# Reading a Nanobody Interface, Edit by Edit

A positively charged arginine stands on a helix of this target, with an acidic aspartate close by. Any binder that settles here has to answer both charges. The target is an ABM domain-containing protein from Pseudomonadota, and the binder is a nanobody. Every structure and every binding outcome below is computed, not measured.

Target sequence: MTAMNVVHMRVKPGKEDDYVRLHQEMDIRSMPGGRNFWLIRSGERSFVVVGEWDSLEAMANARPAMVANLDKLRPLLEDLGGGRGLTEPWSGEVSLHVKP

Starting nanobody sequence: QVQLQESGGGLVQPGGSLRLSCAASGSISLIYDMGWYRQPPGKQREWVATISSNGGTYYADSVKGRFAISRDNAKNTVYLQMNDLKPEDTAVYYCNAKTFRGQSWGQGTQVTVSS

This is the structural model for those sequences.
């Protein structure tokens, strides 16, 4: 069953282009069971990463590679505030997909 | 679910040291990072340090060179060694664990740096 992970991050002032470039350089195609990847810019320095996976198992197996990629991004991140830290994650199986 | 228990807070003089501990239990295999956060008096909680499941360590600028985060995998425990403590380090320190499904917080431990 299709699974997705979502991570909210805020980037330090002036690091937005570096942040996007690091994502472009990541080889997400090497992650078995990965389907699509989106980087959403939800504000000036606010970004949401969305990954689509074949299953929760595929996503869990990709964890070491996803952590390695996140480790490259952490120097560019600032605290989200409100006690959220550098990253605010969610994930789960897709319960409903409405197609046009 | 991940449960976190902090310890090691206390009163210390400027220039002193403390070591905080955070023991994790429950669904610990889902954790992708653990970290320390602090809430100074009258301020919002702020990030201090992170250790990733791959062992990478990361620090807020205000604590680089003074604080060191480490992990004992056998005990599922993360430590924050705090050296050269300053009055501005006074805060409640919270342990945090992030998983792909969300995050968990400890209850907090008070650190007070005062002459």
């Amino acid at each position: 069953m299709t699974a997705m992970n979502v991570v909210h991050m805020r980037v330090k002032p002036g690091k937005e282009d570096d942040y996007v470039r690091l994502h472009q350089e990541m080889d997400i195609r090497s992650m078995p069971g990965g389907r699509n990847f989106w980087l959403i810019r939800s504000g000036e320095r606010s970004f949401v990463v969305v990954g689509e996976w074949d299953s929760l198992e595929a996503m869990a197996n990709a964890r070491p590679a996803m952590v390695a990629n996140l480790d490259k991004l952490r120097p560019l991140l600032e605290d989200l505030g409100g006690g959220r830290g550098l990253t605010e994650p969610w994930s789960g199986e897709v319960s409903l997909h409405v197609k046009p | 679910q991940v449960q976190l228990q902090e310890s090691g807070g206390g009163l210390v003089q400027p220039g002193g040291s403390l070591r905080l501990s955070c023991a994790a239990s429950g669904s610990i295999s889902l954790i992708y990072d653990m970290g320390w956060y602090r809430q100074p008096p009258g301020k919002q909680r702020e990030w201090v340090a992170t250790i990733s499941s791959n062992g990478g360590t990361y620090y807020a600028d205000s604590v680089k060179g003074r604080f060191a985060i480490s992990r004992d995998n056998a005990k599922n425990t993360v430590y924050l060694q705090m050296n050269d403590l300053k009055p501005e380090d006074t805060a409640v320190y919270y342990c945090n664990a992030k998983t792909f499904r969300g995050q968990s917080w400890g209850q907090g431990t008070q650190v007070t740096v005062s002459s």

Residues are numbered straight along each chain, not by an antibody scheme. The arginine is R74 and the aspartate is D71. In the starting design, binder D33 (CDR1) forms a salt bridge with R74, while binder S52 and Y58 (both CDR2) hydrogen-bond to D71. "The template" means the best design so far. Try to answer each question before reading its result.

## The helix edge and the T87 loop

Trial 1. Would Y58R make the binder better?

Result: Probably not; it looks far worse, and the template stays as it was. Y58 in CDR2 hydrogen-bonds to the target's D71 and rests against R74. With arginine there, the model finds no placement it can trust. A likely reason is charge: R58 would bring a second positive group close to R74.

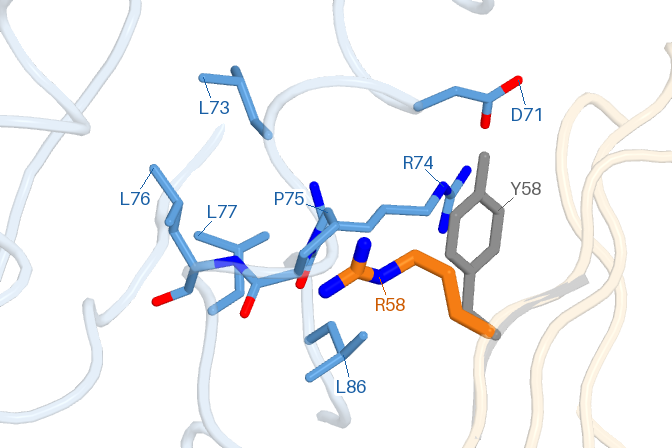
Y58R laid onto the earlier design's pose, near target residues D71, R74 and P75; the old side chain is gray, the new one orange and the target's residues blue. Throughout, dashed lines are the polar contacts of just the one model drawn; only those that persist from model to model count as bonds in the text.

Trial 2. Could K98R cost the binder some of its grip on the target?

Result: No, the predicted grip tightens by a large margin, and K98R joins the template. In CDR3, K98 hydrogen-bonds to the backbone of the target's R84 and T87 and touches P89. R98 keeps those backbone bonds and adds one to the T87 side chain, though the P89 contact goes. Arginine can form more hydrogen bonds than lysine, which may explain the gain. Binder residues Q44 and R45 also pick up contacts with G82.

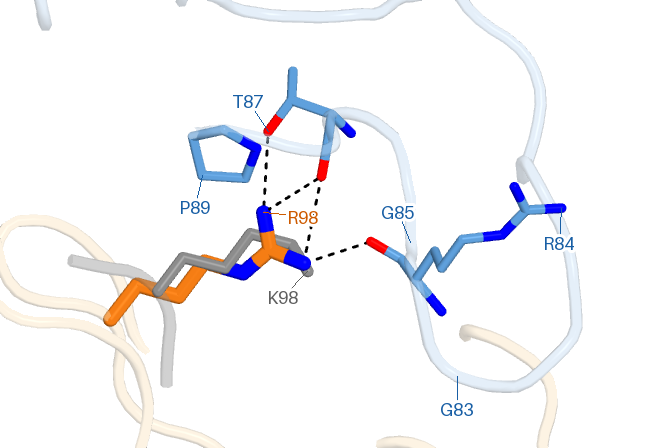
K98R beside target residues R84, T87 and P89.

Trial 3. True or false: with N54R+R98K, the binder no longer binds the target as well as the template.

Result: True; it is predicted to bind far less well, so neither edit is kept. K98 returns to P89 but gives up the bond to the T87 side chain. In CDR2, N54 had hydrogen-bonded to D71; R54 forms a salt bridge with D71 and also reaches V67 and A68. That new salt bridge does not rescue the design. Undoing K98R probably accounts for part of the predicted loss, but the share due to N54R cannot be separated.

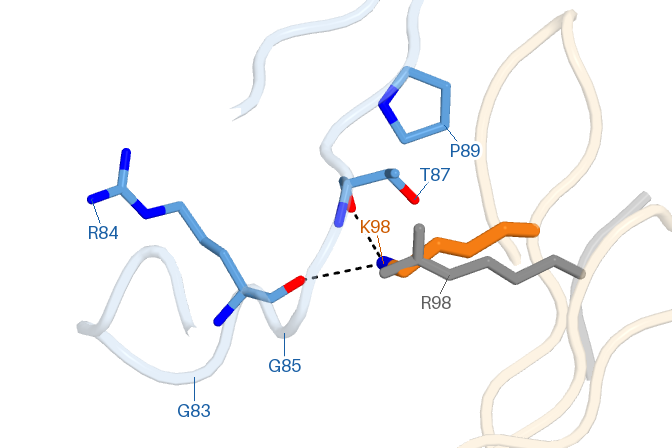
R98K beside target residues R84, T87 and P89.

## R63 and D71 on the helices

Trial 4. Gain, loss or no change from Y32M+F100W?

Result: Loss, by prediction, and a plain one; the template stands. M32 in CDR1 still touches the target's V67 and adds R63. In CDR3, W100 trades F100's contact with R63 for M59 and A60, while its backbone bond to S91 survives. The larger tryptophan may fit less well, but the two edits came together and neither can be blamed alone.

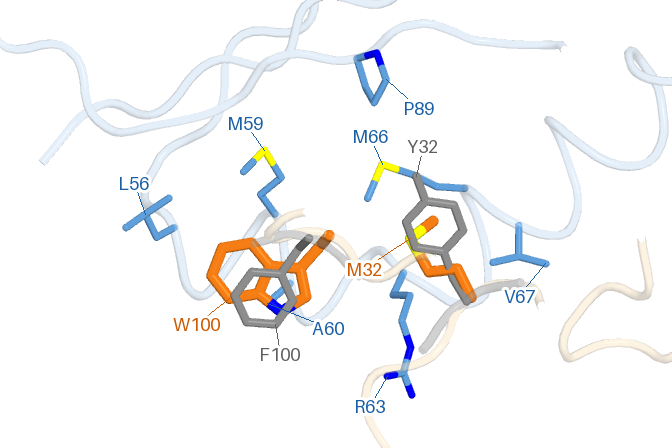
Y32M and F100W near target residues M59, A60, R63 and V67.

Trial 5. Would one anticipate the F100N variant to bind the target less well than the template?

Result: Yes, the variant is predicted to bind much more weakly, and F100 stays. In the template, the phenylalanine lies against R63, and its backbone hydrogen-bonds to S91. With N100 the model offers no dependable arrangement. Asparagine is smaller and polar, so the probable cost is the hydrophobic surface that F100 supplied.

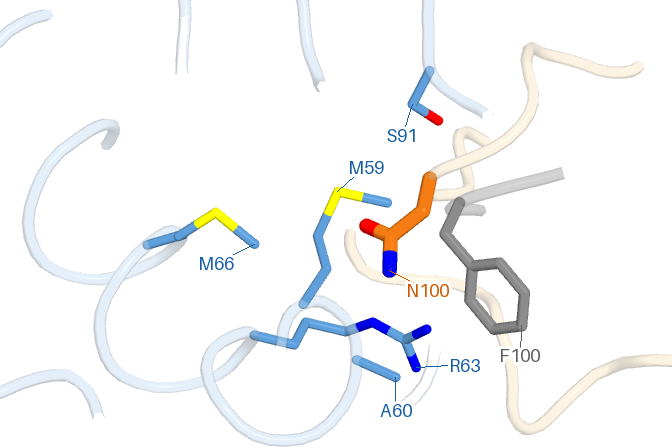
F100N near target residues A60, R63 and S91.

Trial 6. When you have a moment, how does the S52T variant compare with the template in its affinity for the target?

Result: It is predicted to fall far short of the template, which is unchanged. S52 in CDR2 hydrogen-bonds to the target's D71. Threonine keeps the hydroxyl and adds only a methyl group, yet the variant has no reliable modelled pose. The added bulk may be unwelcome here, but there are no new contacts to confirm it.

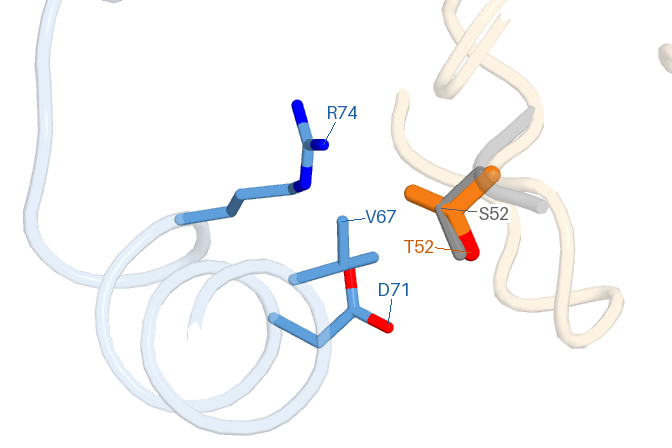
S52T laid onto the earlier design's pose, near target residues V67, D71 and R74.

Trial 7. Would N54R+F100S make the binder better?

Result: Probably not; it looks far worse, and both edits are dropped. R54 touches V67 and A68, but N54's hydrogen bond to D71 is gone. S100 keeps the backbone bond to S91 and loses the side-chain contact with R63. The whole binder also shifts, and its framework contacts with G82 and D79 disappear. Serine offers little hydrophobic surface, a plausible part of the problem, though the pair cannot be split.

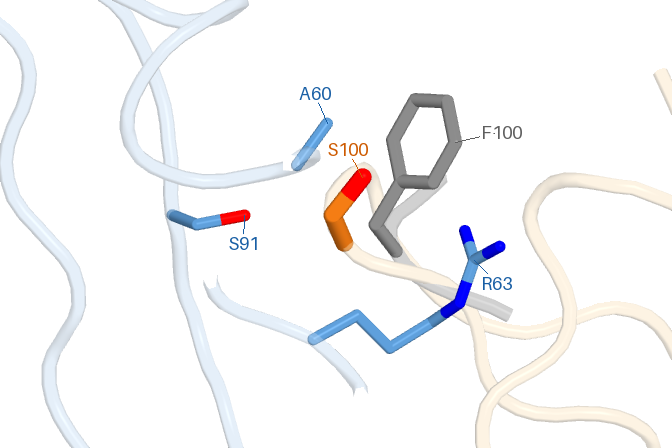
F100S near target residues A60, R63 and S91.

## The ledge of D71, R74 and P75

Trial 8. Could Y58F cost the binder some of its grip on the target?

Result: No, the grip is predicted to tighten, and Y58F is carried forward. In the current template, Y58 lies against D71, R74 and P75 without the hydrogen bond to D71 seen in the starting design. F58 keeps all three contacts. Removing a hydroxyl that had no modelled partner may be what helps. Nearby, binder N54 now touches V67.

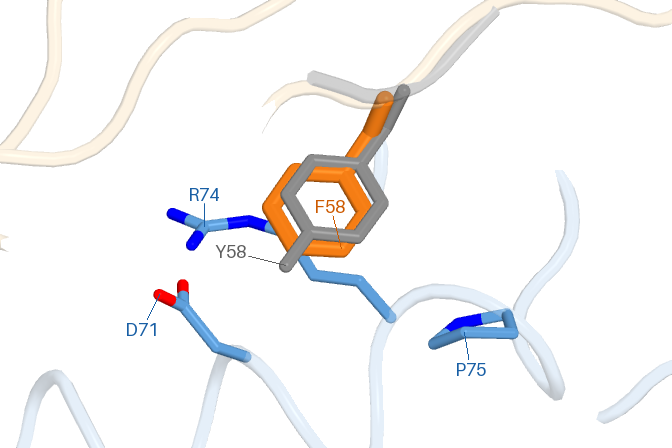
Y58F near target residues D71, R74 and P75.

Trial 9. True or false: with D33W+N54K, the binder no longer binds the target as well as the template.

Result: True; predicted binding is far weaker, and the template is kept. D33 had held R74 through a salt bridge, and N54 had rested on V67. Neither replacement has a trustworthy modelled position. Tryptophan carries no negative charge to answer R74, a likely cost, but the effect of N54K cannot be told apart from it.

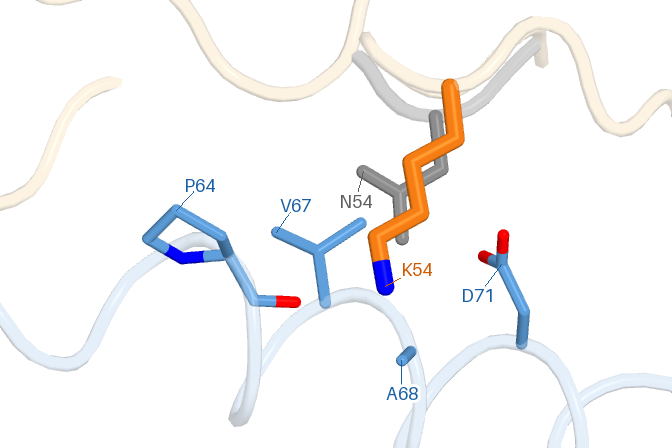
N54K laid onto the earlier design's pose, near target residues P64, V67, A68 and D71.

Trial 10. Gain, loss or no change from N54F?

Result: Loss, and a large one by prediction; N54 remains. The phenylalanine leaves V67 and lies on A68 and D71 instead. Elsewhere, the backbone of binder L30 loses its hydrogen bond to R63. A bulky, nonpolar ring in place of a small polar side chain may be a poor match, though the contacts alone do not account for so large a drop.

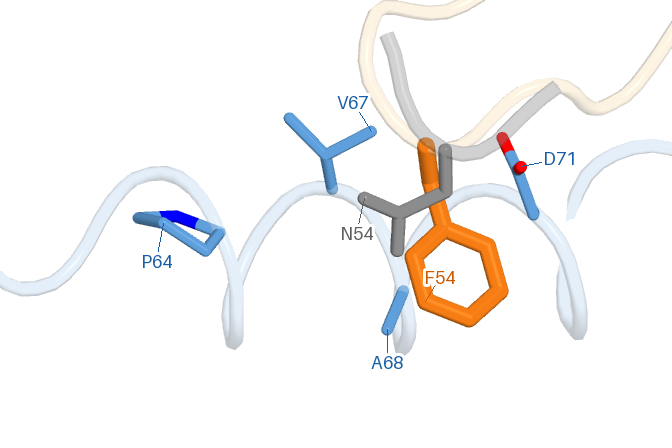
N54F near target residues V67, A68 and D71.

Trial 11. Would one anticipate the F58E variant to bind the target less well than the template?

Result: Yes, the variant is predicted to bind far more weakly, so F58 stays. E58 still touches R74 and now L86, but it loses D71 and P75. The model shows no salt bridge between E58 and R74. New hydrogen bonds to R63 from binder I31 and S53 do not make up the difference. A negative side chain near the equally negative D71 is probably unfavorable.

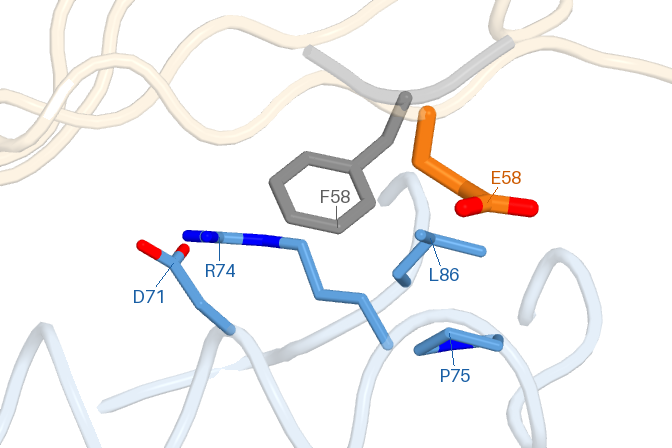
F58E near target residues D71, R74, P75 and L86.

## From T87 back to R74

Trial 12. When you have a moment, how does the R98Y variant compare with the template in its affinity for the target?

Result: It is predicted to fall far short, and R98 is retained. Y98 keeps the hydrogen bonds to the backbone of R84 and T87 and gains contact with P89. It loses the bond to the T87 side chain, just as lysine did. That shared loss is a reasonable suspect, because contact with P89 makes up for it in neither case.

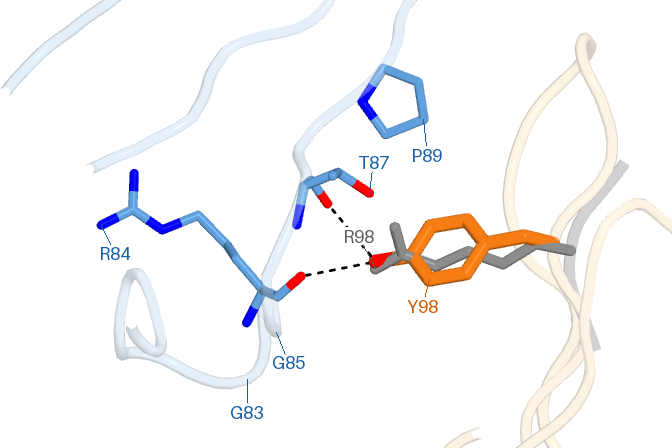
R98Y beside target residues R84, T87 and P89.

Trial 13. Would D33K make the binder better?

Result: Probably not; it looks far worse, and the template does not change. D33 pairs with the target's R74 through opposite charges. K33 reverses the binder's charge, and no convincing pose emerges. Repulsion between two positive groups is the likely explanation.

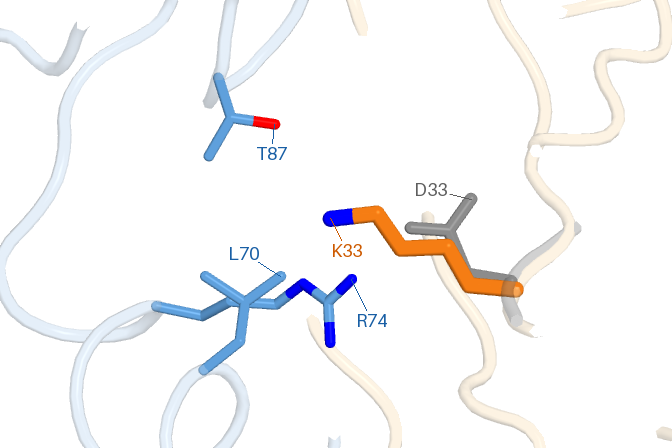
D33K laid onto the earlier design's pose, near target residues L70, R74 and T87.

Trial 14. Could S52L cost the binder some of its grip on the target?

Result: Yes, the grip is predicted to loosen greatly, and S52 is kept. The serine hydrogen-bonds to D71. Leucine is larger and has no polar group to replace that bond, and the model cannot place the variant with any assurance. Lost polarity is a probable cause, with added size perhaps contributing, as it may have for threonine.

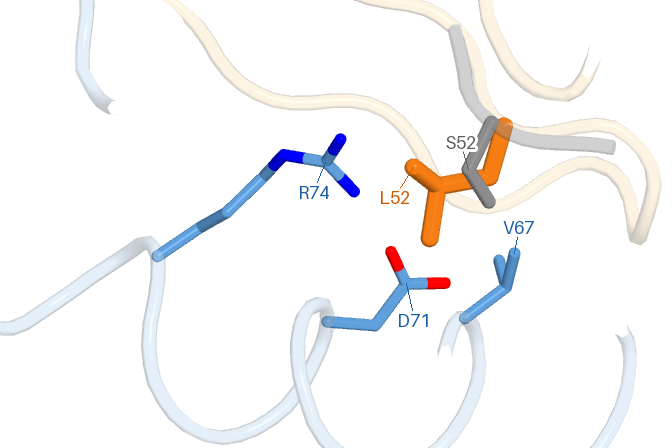
S52L laid onto the earlier design's pose, near target residues V67, D71 and R74.

Trial 15. True or false: with D33E+N54Q, the binder no longer binds the target as well as the template.

Result: False; it is predicted to bind better, and both edits enter the template. E33 preserves the negative charge and the salt bridge with R74. Q54 extends N54's contact with V67 to include P64 and A68. Glutamine's extra length, still polar, may help, but the edits were not tested apart. The predicted gain comes despite the loss of backbone hydrogen bonds from binder S29 and L30 to R63.

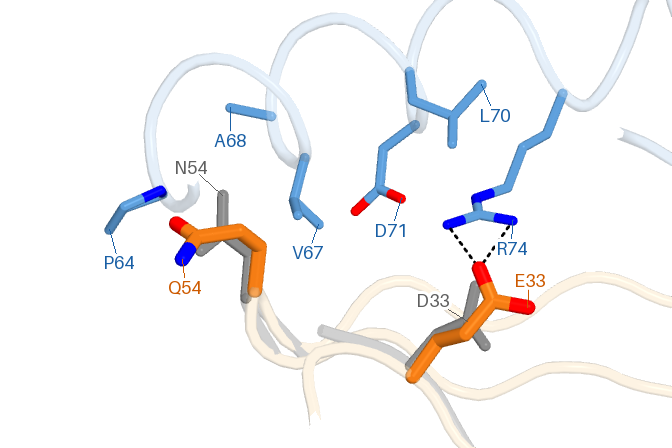
D33E and N54Q near target residues P64, V67, A68, D71 and R74.

## R63 and the ledge again

Trial 16. Gain, loss or no change from Y32K+F58Y?

Result: Loss, predicted to be large, so neither edit is adopted. Y32 had touched R63 and V67, and F58 had covered D71, R74 and P75. Neither new side chain has a dependable modelled position. K32 would put a positive charge near R63, a probable handicap. Tyrosine at 58 had already ranked below phenylalanine in an earlier template, but the two effects cannot be divided here.

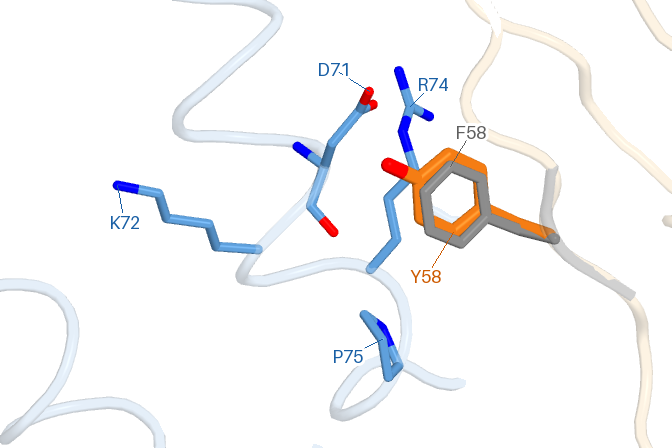
F58Y laid onto the earlier design's pose, near target residues D71, R74 and P75.

Trial 17. Would one anticipate the F58L variant to bind the target less well than the template?

Result: Yes, the variant is predicted to bind much more weakly, and F58 stays. L58 holds on to R74 and P75 but loses D71. Several contacts appear elsewhere: binder Q44 bonds to the backbone of G82, T50 touches R74, and the backbone of G56 bonds to D71. They do not offset the loss. Leucine is hydrophobic but lacks an aromatic ring, which seems to matter here.

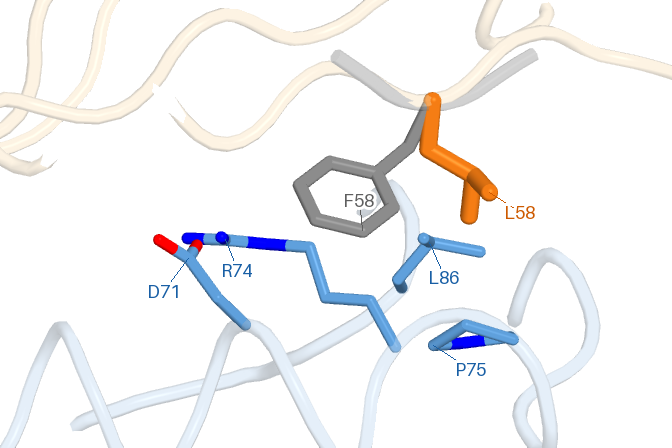
F58L near target residues D71, R74, P75 and L86.

Trial 18. When you have a moment, how does the F100L variant compare with the template in its affinity for the target?

Result: It is predicted to match the template closely, and F100 is left in place. L100 keeps the contact with R63 and gives up A60. Leucine is also hydrophobic, which may be why so little changes.

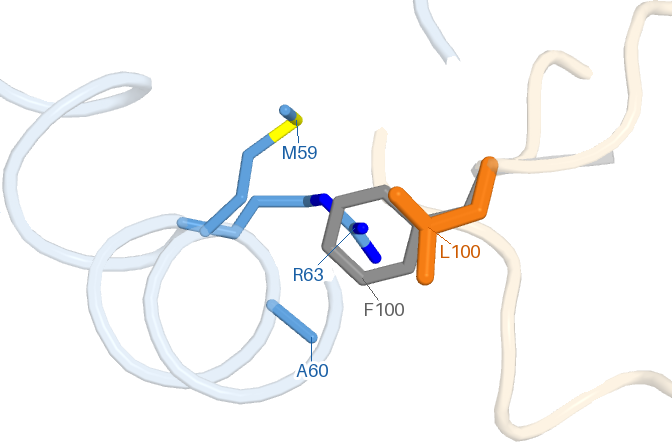
F100L near target residues M59, A60 and R63.

## The assembled interface

The overall best is the design from Trial 15. It carries K98R, Y58F, D33E and N54Q, and is predicted to bind far better than the starting design.

Final nanobody sequence: QVQLQESGGGLVQPGGSLRLSCAASGSISLIYEMGWYRQPPGKQREWVATISSQGGTFYADSVKGRFAISRDNAKNTVYLQMNDLKPEDTAVYYCNARTFRGQSWGQGTQVTVSS

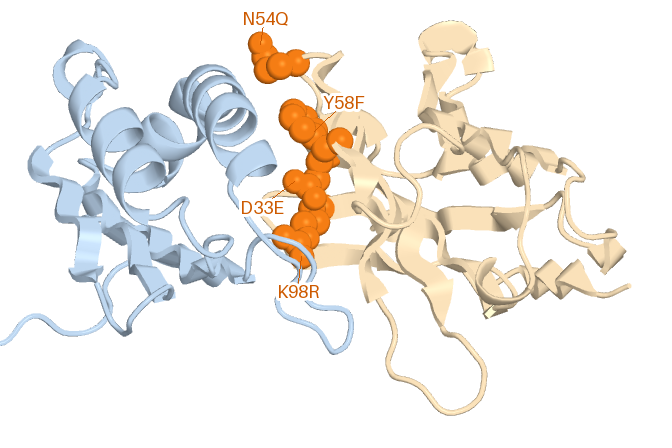
The whole final complex, with the target pale blue, the binder pale orange and the side chains that differ from the start shown as orange spheres.

## What this target wants from a binder

The predictions favor a negative side chain at binder position 33 to pair with the target's R74. Aspartate and glutamate both form that salt bridge; lysine is predicted to fare badly, as is tryptophan, though the latter was tested only alongside another edit.

At 58, they favor a flat aromatic side chain over D71, R74 and P75, with phenylalanine ahead of tyrosine. Avoid either charge there, and leucine too.

At 98, arginine is preferred for its bonds to the R84 and T87 backbone and to the T87 side chain. Lysine and tyrosine keep only the backbone bonds.

At 52, keep the small, polar serine that bonds to D71. Even threonine is predicted to cost a great deal.

At 54, a polar, uncharged side chain looks best. Glutamine appears in the best design, though its own contribution is unproven. Phenylalanine does poorly in the predictions, and arginine and lysine appear only in losing pairs.

At 100, a hydrophobic side chain against R63 is favored, with phenylalanine and leucine about equal. Avoid asparagine, and be wary of serine and tryptophan, which were tested only in pairs.

At 32, tyrosine touching R63 and V67 is the safe choice, since its alternatives were never tested alone. In the framework, Q44, R45 and W47 line the glycine-rich loop and were never edited, so their importance remains open.